# Fitting a nanobody to a helix and loop surface of RadC

A surface where a helix gives way to a loop poses a mixed chemical problem. Nonpolar side chains lie beside exposed backbone groups and charged residues, and a binder must cover the first without stranding the others away from water. Here such a surface belonged to the DNA repair protein RadC from Lachnospiraceae, and the binder was a nanobody of 119 residues.

Target sequence: MSKNNTIKEMYQEDRPYEKCERFGAENLTDAELLAVLLRTGTRGENSLQLAHRLIQSDLSGRGILNIHRWTFEQLTRVRGIGRVKAIQILCLSELAKRMARSAAVESLDFSQPDTIAKYYMEDMRHREKEILKLLLLNTRTRLIGEINVSTGTVDTALVSPRELFMEALQRNAVCIILLHNHPSGDPTPSLADVQITRRIYEAGALIGIELLDHIIIGDNCFVSMKEKGVFQ

Starting nanobody: QVQLVESGGGLVQAGGTLKLSCAASGSIDSFNQMAWYRQAPGKQRELVASIFSSDTTYYADSVKGRFTISKDNAENTLYLRMNSLKPEDTAVYYCKAIRRTEYRSYIYWGQGTQVTVSS

Folding the sequences together gives this model.
């Protein structure tokens, strides 16, 4: 948009917004979606024209799907894409990546200790420090969130049932799982592991959010506290 | 929306047995937890026993080994079988149910039933 613009040409950026309101985002093209997110164009072109140019700069022909591979430096070389627009695109790409990962893990049923252990084994078995995680589950025992409760030696004084269940309630968790690793590779529960398990189990009974299990990850092995009878 | 109605309370001698019932006006399959609470005069309401939809149970230390919580999904009823009753078990007993979804939580209470244990 530049010289000799009419009022119609000045409002072309608003067409994707209007189309979205009337027909829904699913009816926008890739360029229209990107134009909404970029919001403004640059010298000589509106946001839709900028979006088309950005998408077509990918010689693979995959369009917006390839934007996730671009670096900050590659993005800022595109005329009309400065620091702010480049950061927005990078954050969008990261958010989409996290959403895709979340969707895949939501298909896993975390009611089974083996499923939990297999999912977390490679991430946790080689960690140099103990990490205690809270897993938040829905009515179908699917993962809807995870929170690192502590890093380093597990300290029962630092694990507050109140704060833990506040997180669970805020996320509308139906049930929860505790998960941590032993850097030694030996998943045998310590006394502290048993004590925190019982504290959280009892607090869950009071609040009405079930602690389904506490899984301890060792080196290609694990222990389920529920299977060991700690919940009795 | 959901009504919980307790029954089965009464006067019993120490060492005796009672069975409390809590009838729900709708299906109890949707509850994530059902529980029995009690409140003695001048004291705060306390958890006695609970049962999750998984059938996992919890008992307060004061009643372990003496009380049994159970549910019958077909009858939409929660039970508390109380054995070896003590005068300290004298209280109004309340039924509680919780339904949690990904969006919100609903908590329901019954009106209570009196249990009196004479020495």
């Amino acid at each position: 948009m530049s010289k000799n613009n009419t009022i119609k040409e000045m409002y072309q950026e608003d067409r994707p917004y209007e189309k979205c309101e009337r027909f829904g985002a699913e009816n926008l093209t890739d360029a229209e979606l990107l134009a909404v997110l970029l919001r403004t164009g640059t010298r000589g072109e509106n946001s839709l024209q900028l979006a088309h140019r950005l998408i077509q700069s990918d010689l693979s022909g995959r369009g917006i799907l390839n934007i996730h591979r671009w670096t900050f430096e590659q993005l800022t070389r595109v005329r009309g894409i400065g620091r702010v627009k480049a950061i927005q695109i990078l954050c969008l790409s990261e958010l989409a990546k996290r959403m895709a990962r979340s969707a895949a893990v939501e298909s896993l049923d975390f009611s089974q200790p083996d499923t939990i252990a297999k999912y977390y084994m490679e991430d946790m078995r080689h960690r140099e420090k103990e990490i205690l995680k809270l897993l938040l589950l829905n009515t179908r025992t699917r993962l809807i969130g995870e929170i690192n409760v502590s890093t380093g030696t597990v300290d029962t004084a630092l694990v507050s049932p109140r704060e833990l269940f506040m997180e669970a309630l805020q996320r509308n968790a139906v049930c929860i799982i505790l998960l941590h690793n032993h850097p030694s590779g030996d998943p045998t529960p310590s006394l502290a592991d048993v004590q925190i398990t019982r504290r959280i189990y009892e607090a869950g009974a009071l609040i009405g959010i079930e602690l389904l299990d506490h899984i301890i990850i060792g080196d290609n092995c694990f222990v389920s506290m529920k299977e060991k009878g700690v919940f009795q | 929306q959901v009504q919980l109605v307790e029954s089965g309370g009464g006067l019993v001698q120490a060492g005796g047995t009672l069975k409390l019932s809590c009838a729900a006006s709708g299906s109890i399959d949707s509850f994530n937890q059902m529980a029995w609470y009690r409140q003695a005069p001048g004291k705060q309401r306390e958890l006695v026993a609970s049962i999750f939809s998984s059938d996992t149970t919890y008992y307060a230390d004061s009643v372990k080994g003496r009380f049994t919580i159970s549910k019958d999904n077909a009858e939409n009823t929660l039970y508390l079988r109380m054995n070896s009753l003590k005068p300290e078990d004298t209280a109004v007993y309340y039924c509680k149910a919780i339904r949690r979804t990904e969006y919100r939580s609903y908590i329901y209470w019954g009106q209570g039933t009196q249990v009196t244990v004479s020495s």

All structures and binding effects described here were model predictions, and experiments might show otherwise. Residues are numbered sequentially along each chain, not by an antibody scheme.

In the starting model, the binder's CDR2 loop lay across target residues Y201 to E210. Binder residues Y58 and L47 rested on the helix there, while CDR3 reached target N138 and N172. Each step made one or two replacements in the parent sequence, meaning the best design up to that point.

## Step 1: Q33S and R100Y

Binder Q33, in CDR1, hydrogen bonded to the backbone of target A205. Binder R100, in CDR3, bonded to the backbone of target I207 and G208 and lay against I209. With both replaced, predicted affinity diminished, and the parent sequence was kept.

The variant could not be placed reliably on the target. Serine may have been too short, and tyrosine cannot reproduce arginine's array of hydrogen bond donors, but the two effects were not separated.

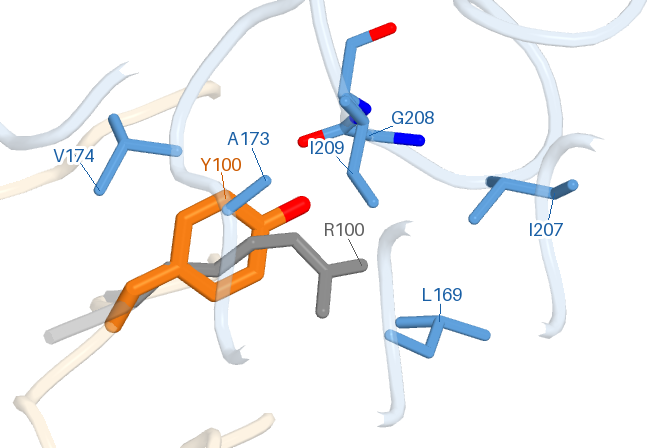
R100Y overlaid on the earlier pose near target I207, G208 and I209, with the old side chain gray, the new one orange and target residues blue. Here and below, any dashes link polar atoms that lie close in one sampled model; the discussion ignores those that don't recur across predictions.

## Step 2: F52Q and T56V

In CDR2, binder F52 covered target A205, G208, I209 and E210, while T56 touched Y201 and hydrogen bonded to E210. The variant built with these replacements was predicted to be the weaker binder and was dropped.

Its binding geometry was uncertain. Glutamine removed a broad nonpolar face, and valine kept threonine's shape without its hydroxyl. Either loss could have mattered.

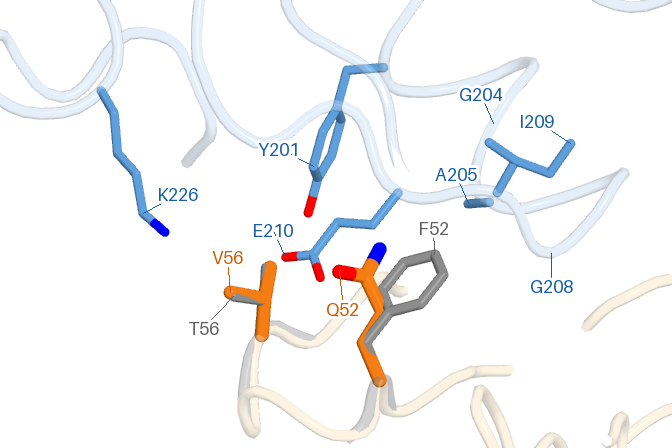
F52Q and T56V overlaid on the earlier pose beside target Y201, A205, G208 and E210.

## Step 3: E102Q

Binder E102, in CDR3, touched and hydrogen bonded to target N138, and its backbone bonded to N172. The computed affinity conferred by E102Q trailed that of the parent sequence, which remained in place.

No dependable pose emerged. Glutamine is nearly the same size as glutamate, so the negative charge, or the carboxylate's strength as a hydrogen bond acceptor, probably counted.

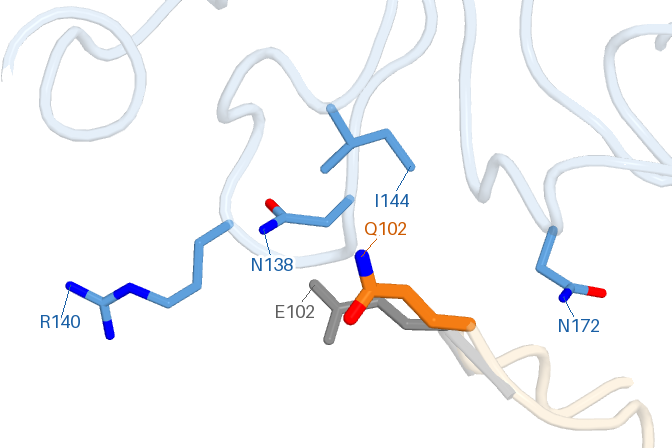
E102Q beside target N138, R140, I144 and N172.

## Step 4: D55G

Binder D55 sat in CDR2 without lasting contact with the target. D55G left the binder about equally potent in the prediction, and was not adopted.

Glycine made no lasting contact either, suggesting that this side chain contributed little to the interface.

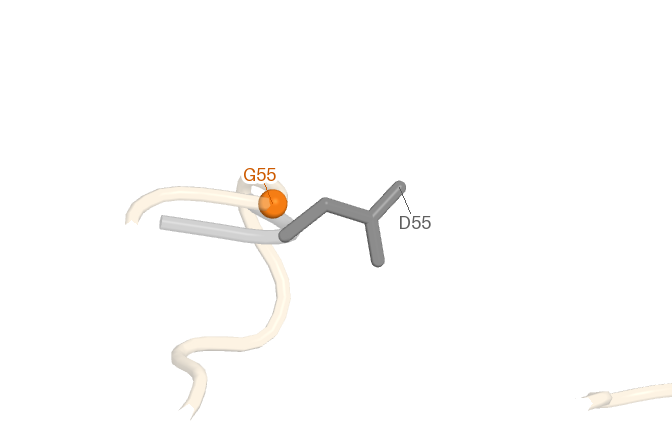
D55G, with no target residue near enough to be drawn.

## Step 5: T56G

This replacement alone removed the binder side chain that touched target Y201 and bonded to E210. Modelled against the target, T56G showed a loss in affinity and was discarded.

The model found no convincing placement. Glycine offers neither side-chain packing nor a side-chain donor for E210, and it may also have loosened the loop.

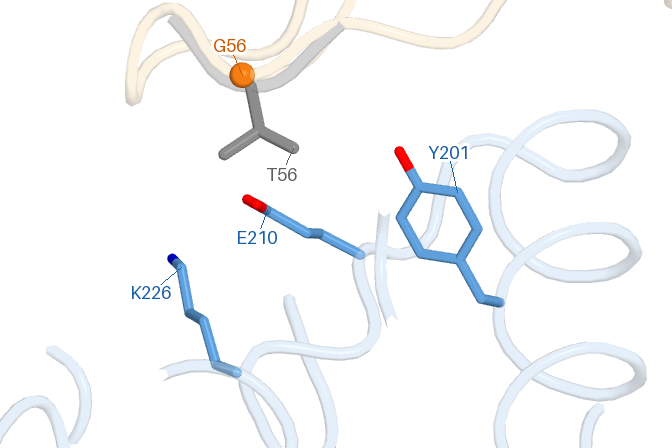
T56G overlaid on the earlier pose near target Y201, E210 and K226.

## Step 6: F52D and R100M

Binder F52 covered the target patch around G208, and R100 bonded to the backbone of I207 and G208. For this pair, the prediction was weakened binding, so the parent sequence stood.

The pose was again unresolved. Aspartate would bring a negative charge near target E210, while methionine would keep a long side chain but lose arginine's donors. Both were plausible causes.

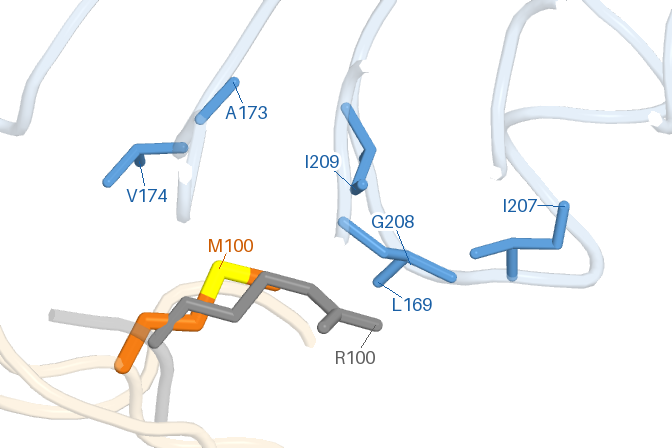
R100M overlaid on the earlier pose near target V174, I207, G208 and I209.

## Step 7: T56S and Y103G

Binder T56 met target Y201 and E210, whereas Y103, in CDR3, only grazed N172. Predicted affinity diminished with these replacements, and neither was kept.

No reliable contacts could be assigned. Serine retained a hydroxyl but lacked the methyl group that may have helped packing. Glycine could equally have unsettled CDR3.

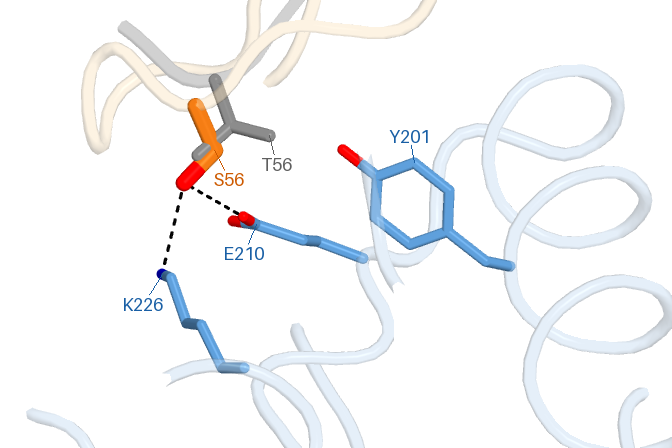
T56S beside target Y201, E210 and K226.

## Step 8: S53I

Binder S53 lay next to F52 in CDR2 and had no persistent target contact. The S53I variant was predicted to be the stronger binder and became the parent sequence.

Isoleucine had no persistent target contact either, so the contacts did not explain the gain. Its branched side chain may have steadied the loop.

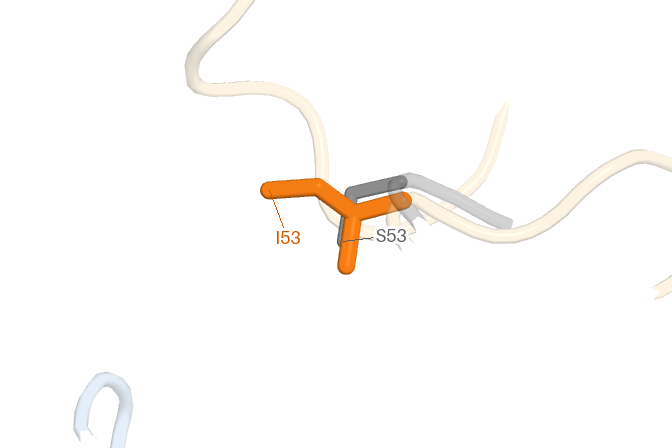
S53I, with no target residue close enough to be shown.

## Step 9: F52Y

This replacement added a hydroxyl to the binder ring covering target A205, G208, I209 and E210. The expected affinity conferred by F52Y fell far below that of the parent sequence, and phenylalanine stayed.

The variant had no trustworthy pose. A hydroxyl at the ring's tip may have clashed with the target or been buried without a suitable partner.

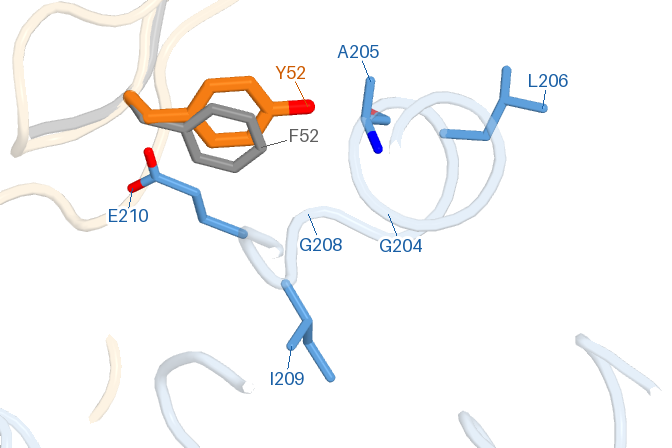
F52Y overlaid on the earlier pose near target A205, G208, I209 and E210.

## Step 10: F52Y and E102Q

These replacements altered both the binder ring over target G208 and the carboxylate beside target N138. Together they rendered the binder far less potent in the prediction and were set aside.

The complex could not be modelled with confidence. Each replacement had been unfavorable alone, and there was no sign that one compensated for the other.

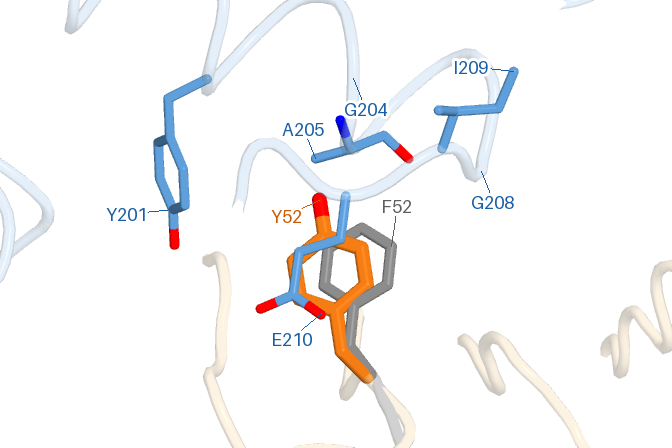
F52Y overlaid on the earlier pose near target Y201, A205, G208 and E210.

## Step 11: F52Y and R104K

The change to the binder ring over target G208 was paired with one at R104, a CDR3 residue without steady target contact. Modelled against the target, the variant showed a large loss in affinity and was not retained.

Its placement was uncertain. Tyrosine alone had produced a large loss, so little could be learned about lysine.

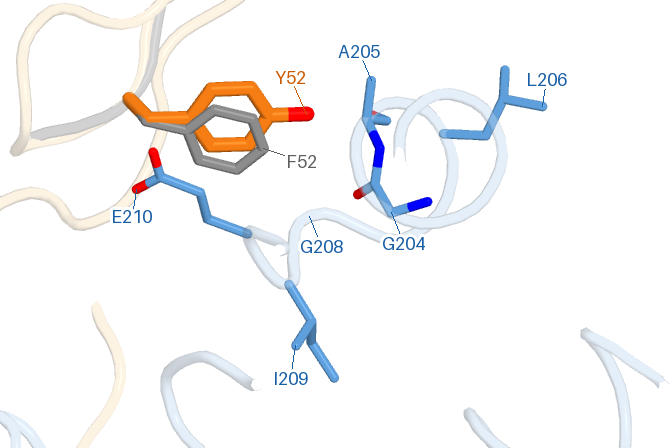
F52Y overlaid on the earlier pose beside target G204, A205, L206 and G208.

## Step 12: F52Y and T56G

Binder F52 and T56 both touched target E210, and T56 also reached Y201. For this combination, predicted binding was greatly weakened, leaving the parent sequence unchanged.

No credible pose was found. Any room freed by glycine apparently did not help to accommodate tyrosine.

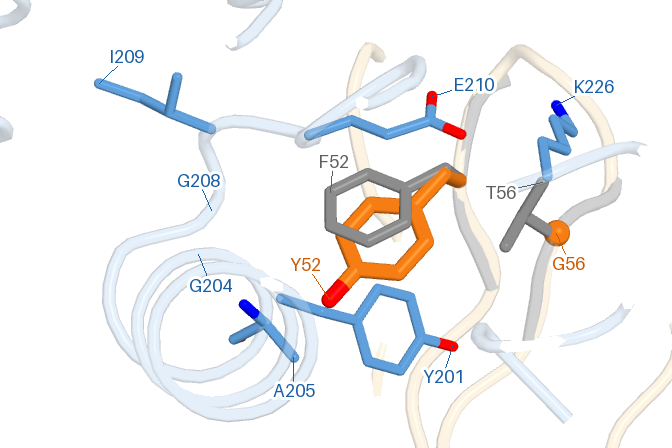
F52Y and T56G overlaid on the earlier pose near target Y201, G208, E210 and K226.

## Step 13: F52W and T56R

Both replacements enlarged binder side chains, F52 over target A205 and G208 to E210, and T56 beside Y201 and E210. Predicted affinity improved greatly, and this variant became the parent sequence.

W52 kept the old ring's contacts, extended to target G204 and Y201, and hydrogen bonded to Y201. R56 formed a salt bridge with E210, bonded to the backbone of L211 and L212, and lay against Y201, L212 and F231. Elsewhere, binder R100 gained contact with target V174.

Arginine's long stem and charged tip seemed to supply both packing and polar bonding, with more reach than threonine, although its share of the gain was not isolated. The tolerance of tryptophan suggested that bulk alone had not been tyrosine's problem.

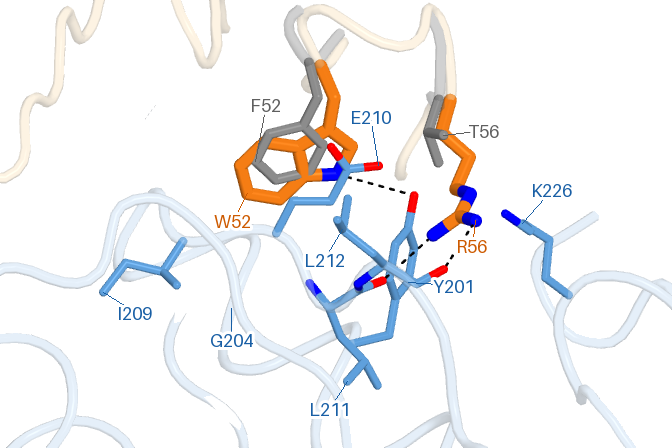
F52W and T56R among target Y201, G204, E210, L211 and L212.

## Step 14: N32V and E102Q

Binder N32, in CDR1, only brushed target V174. In the current parent sequence, E102 rested on target N138 and bonded through its backbone to N172. The variant with both replacements was predicted to be much the weaker binder and was dropped.

V32 packed against V174, and Q102 kept the glutamate's contacts, so the contacts did not account for the loss. Step 3 made the missing charge a suspect, but valine could also have contributed.

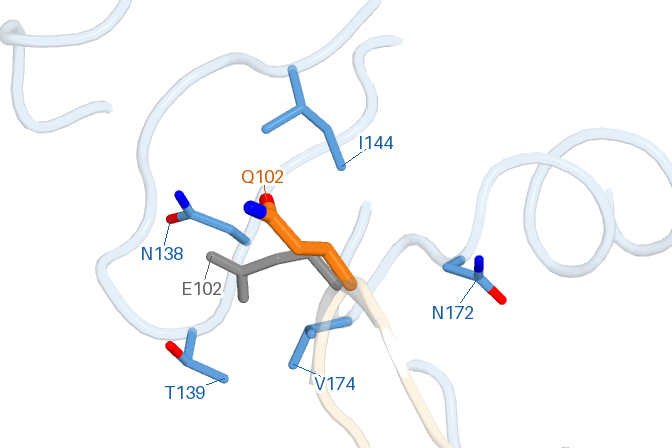
E102Q near target N138, T139, N172 and V174.

## Step 15: N32Q and W52F

One replacement lengthened binder N32, which skimmed target V174. The other shrank W52, which spanned the patch from target Y201 to E210 and hydrogen bonded to Y201. The computed affinity conferred by the pair exceeded that of the parent sequence, and both were kept.

Q32 settled against V174, perhaps through its extra methylene group. F52 lost the hydrogen bond and the G204 contact but still touched Y201, A205, G208, I209 and E210. Neither replacement could be credited alone. Tryptophan was evidently dispensable, however, which pointed toward R56 as a likely source of the gain in step 13.

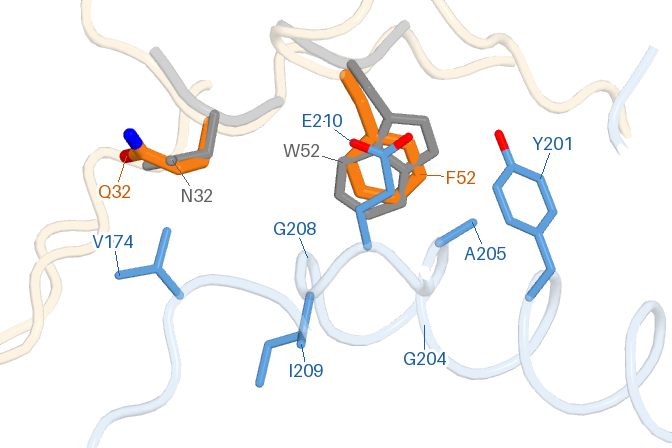
W52F and N32Q with target V174, Y201, A205, G208 and E210.

## The resulting design

The best design came from step 15 and differed from the start by N32Q, S53I and T56R. It was predicted to bind far better than the starting nanobody, with a confidently modelled interface.

Final sequence: QVQLVESGGGLVQAGGTLKLSCAASGSIDSFQQMAWYRQAPGKQRELVASIFISDRTYYADSVKGRFTISKDNAENTLYLRMNSLKPEDTAVYYCKAIRRTEYRSYIYWGQGTQVTVSS

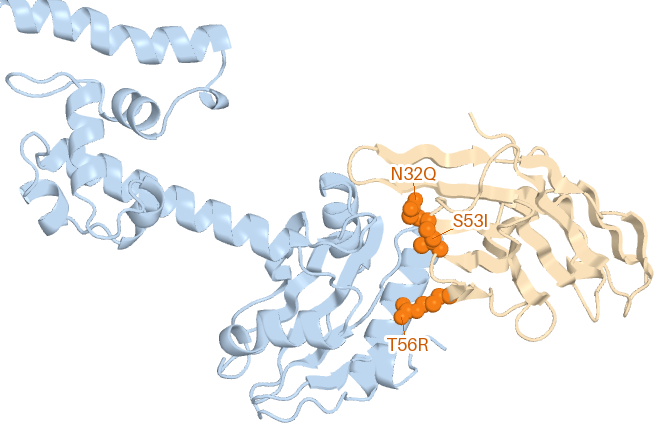
The whole final complex, with the target pale blue, the binder pale orange and side chains that differ from the start as orange spheres.

## What this target wants from a binder

The predictions favored an aromatic ring at binder position 52 over target A205 and G208 to E210. Phenylalanine and tryptophan both appeared in improved designs. At position 56 they favored arginine, which paired with target E210 and reached the backbone of L211 and L212.

Around this center, the favored design kept Q33 and R100 bonded to target backbone, S54 bonded to E210, T57 bonded through its backbone to Y201, and Y58 and L47 against the helix. Glutamate was preferred at 102, beside target N138. Glutamine at 32 met target V174, and isoleucine at 53 helped without steady target contact.

The predictions argued most clearly against tyrosine at 52, glycine at 56 and glutamine at 102. Glutamine or aspartate at 52, valine or serine at 56, and replacements of R100 also appeared only in designs predicted to bind more weakly, though always alongside another change.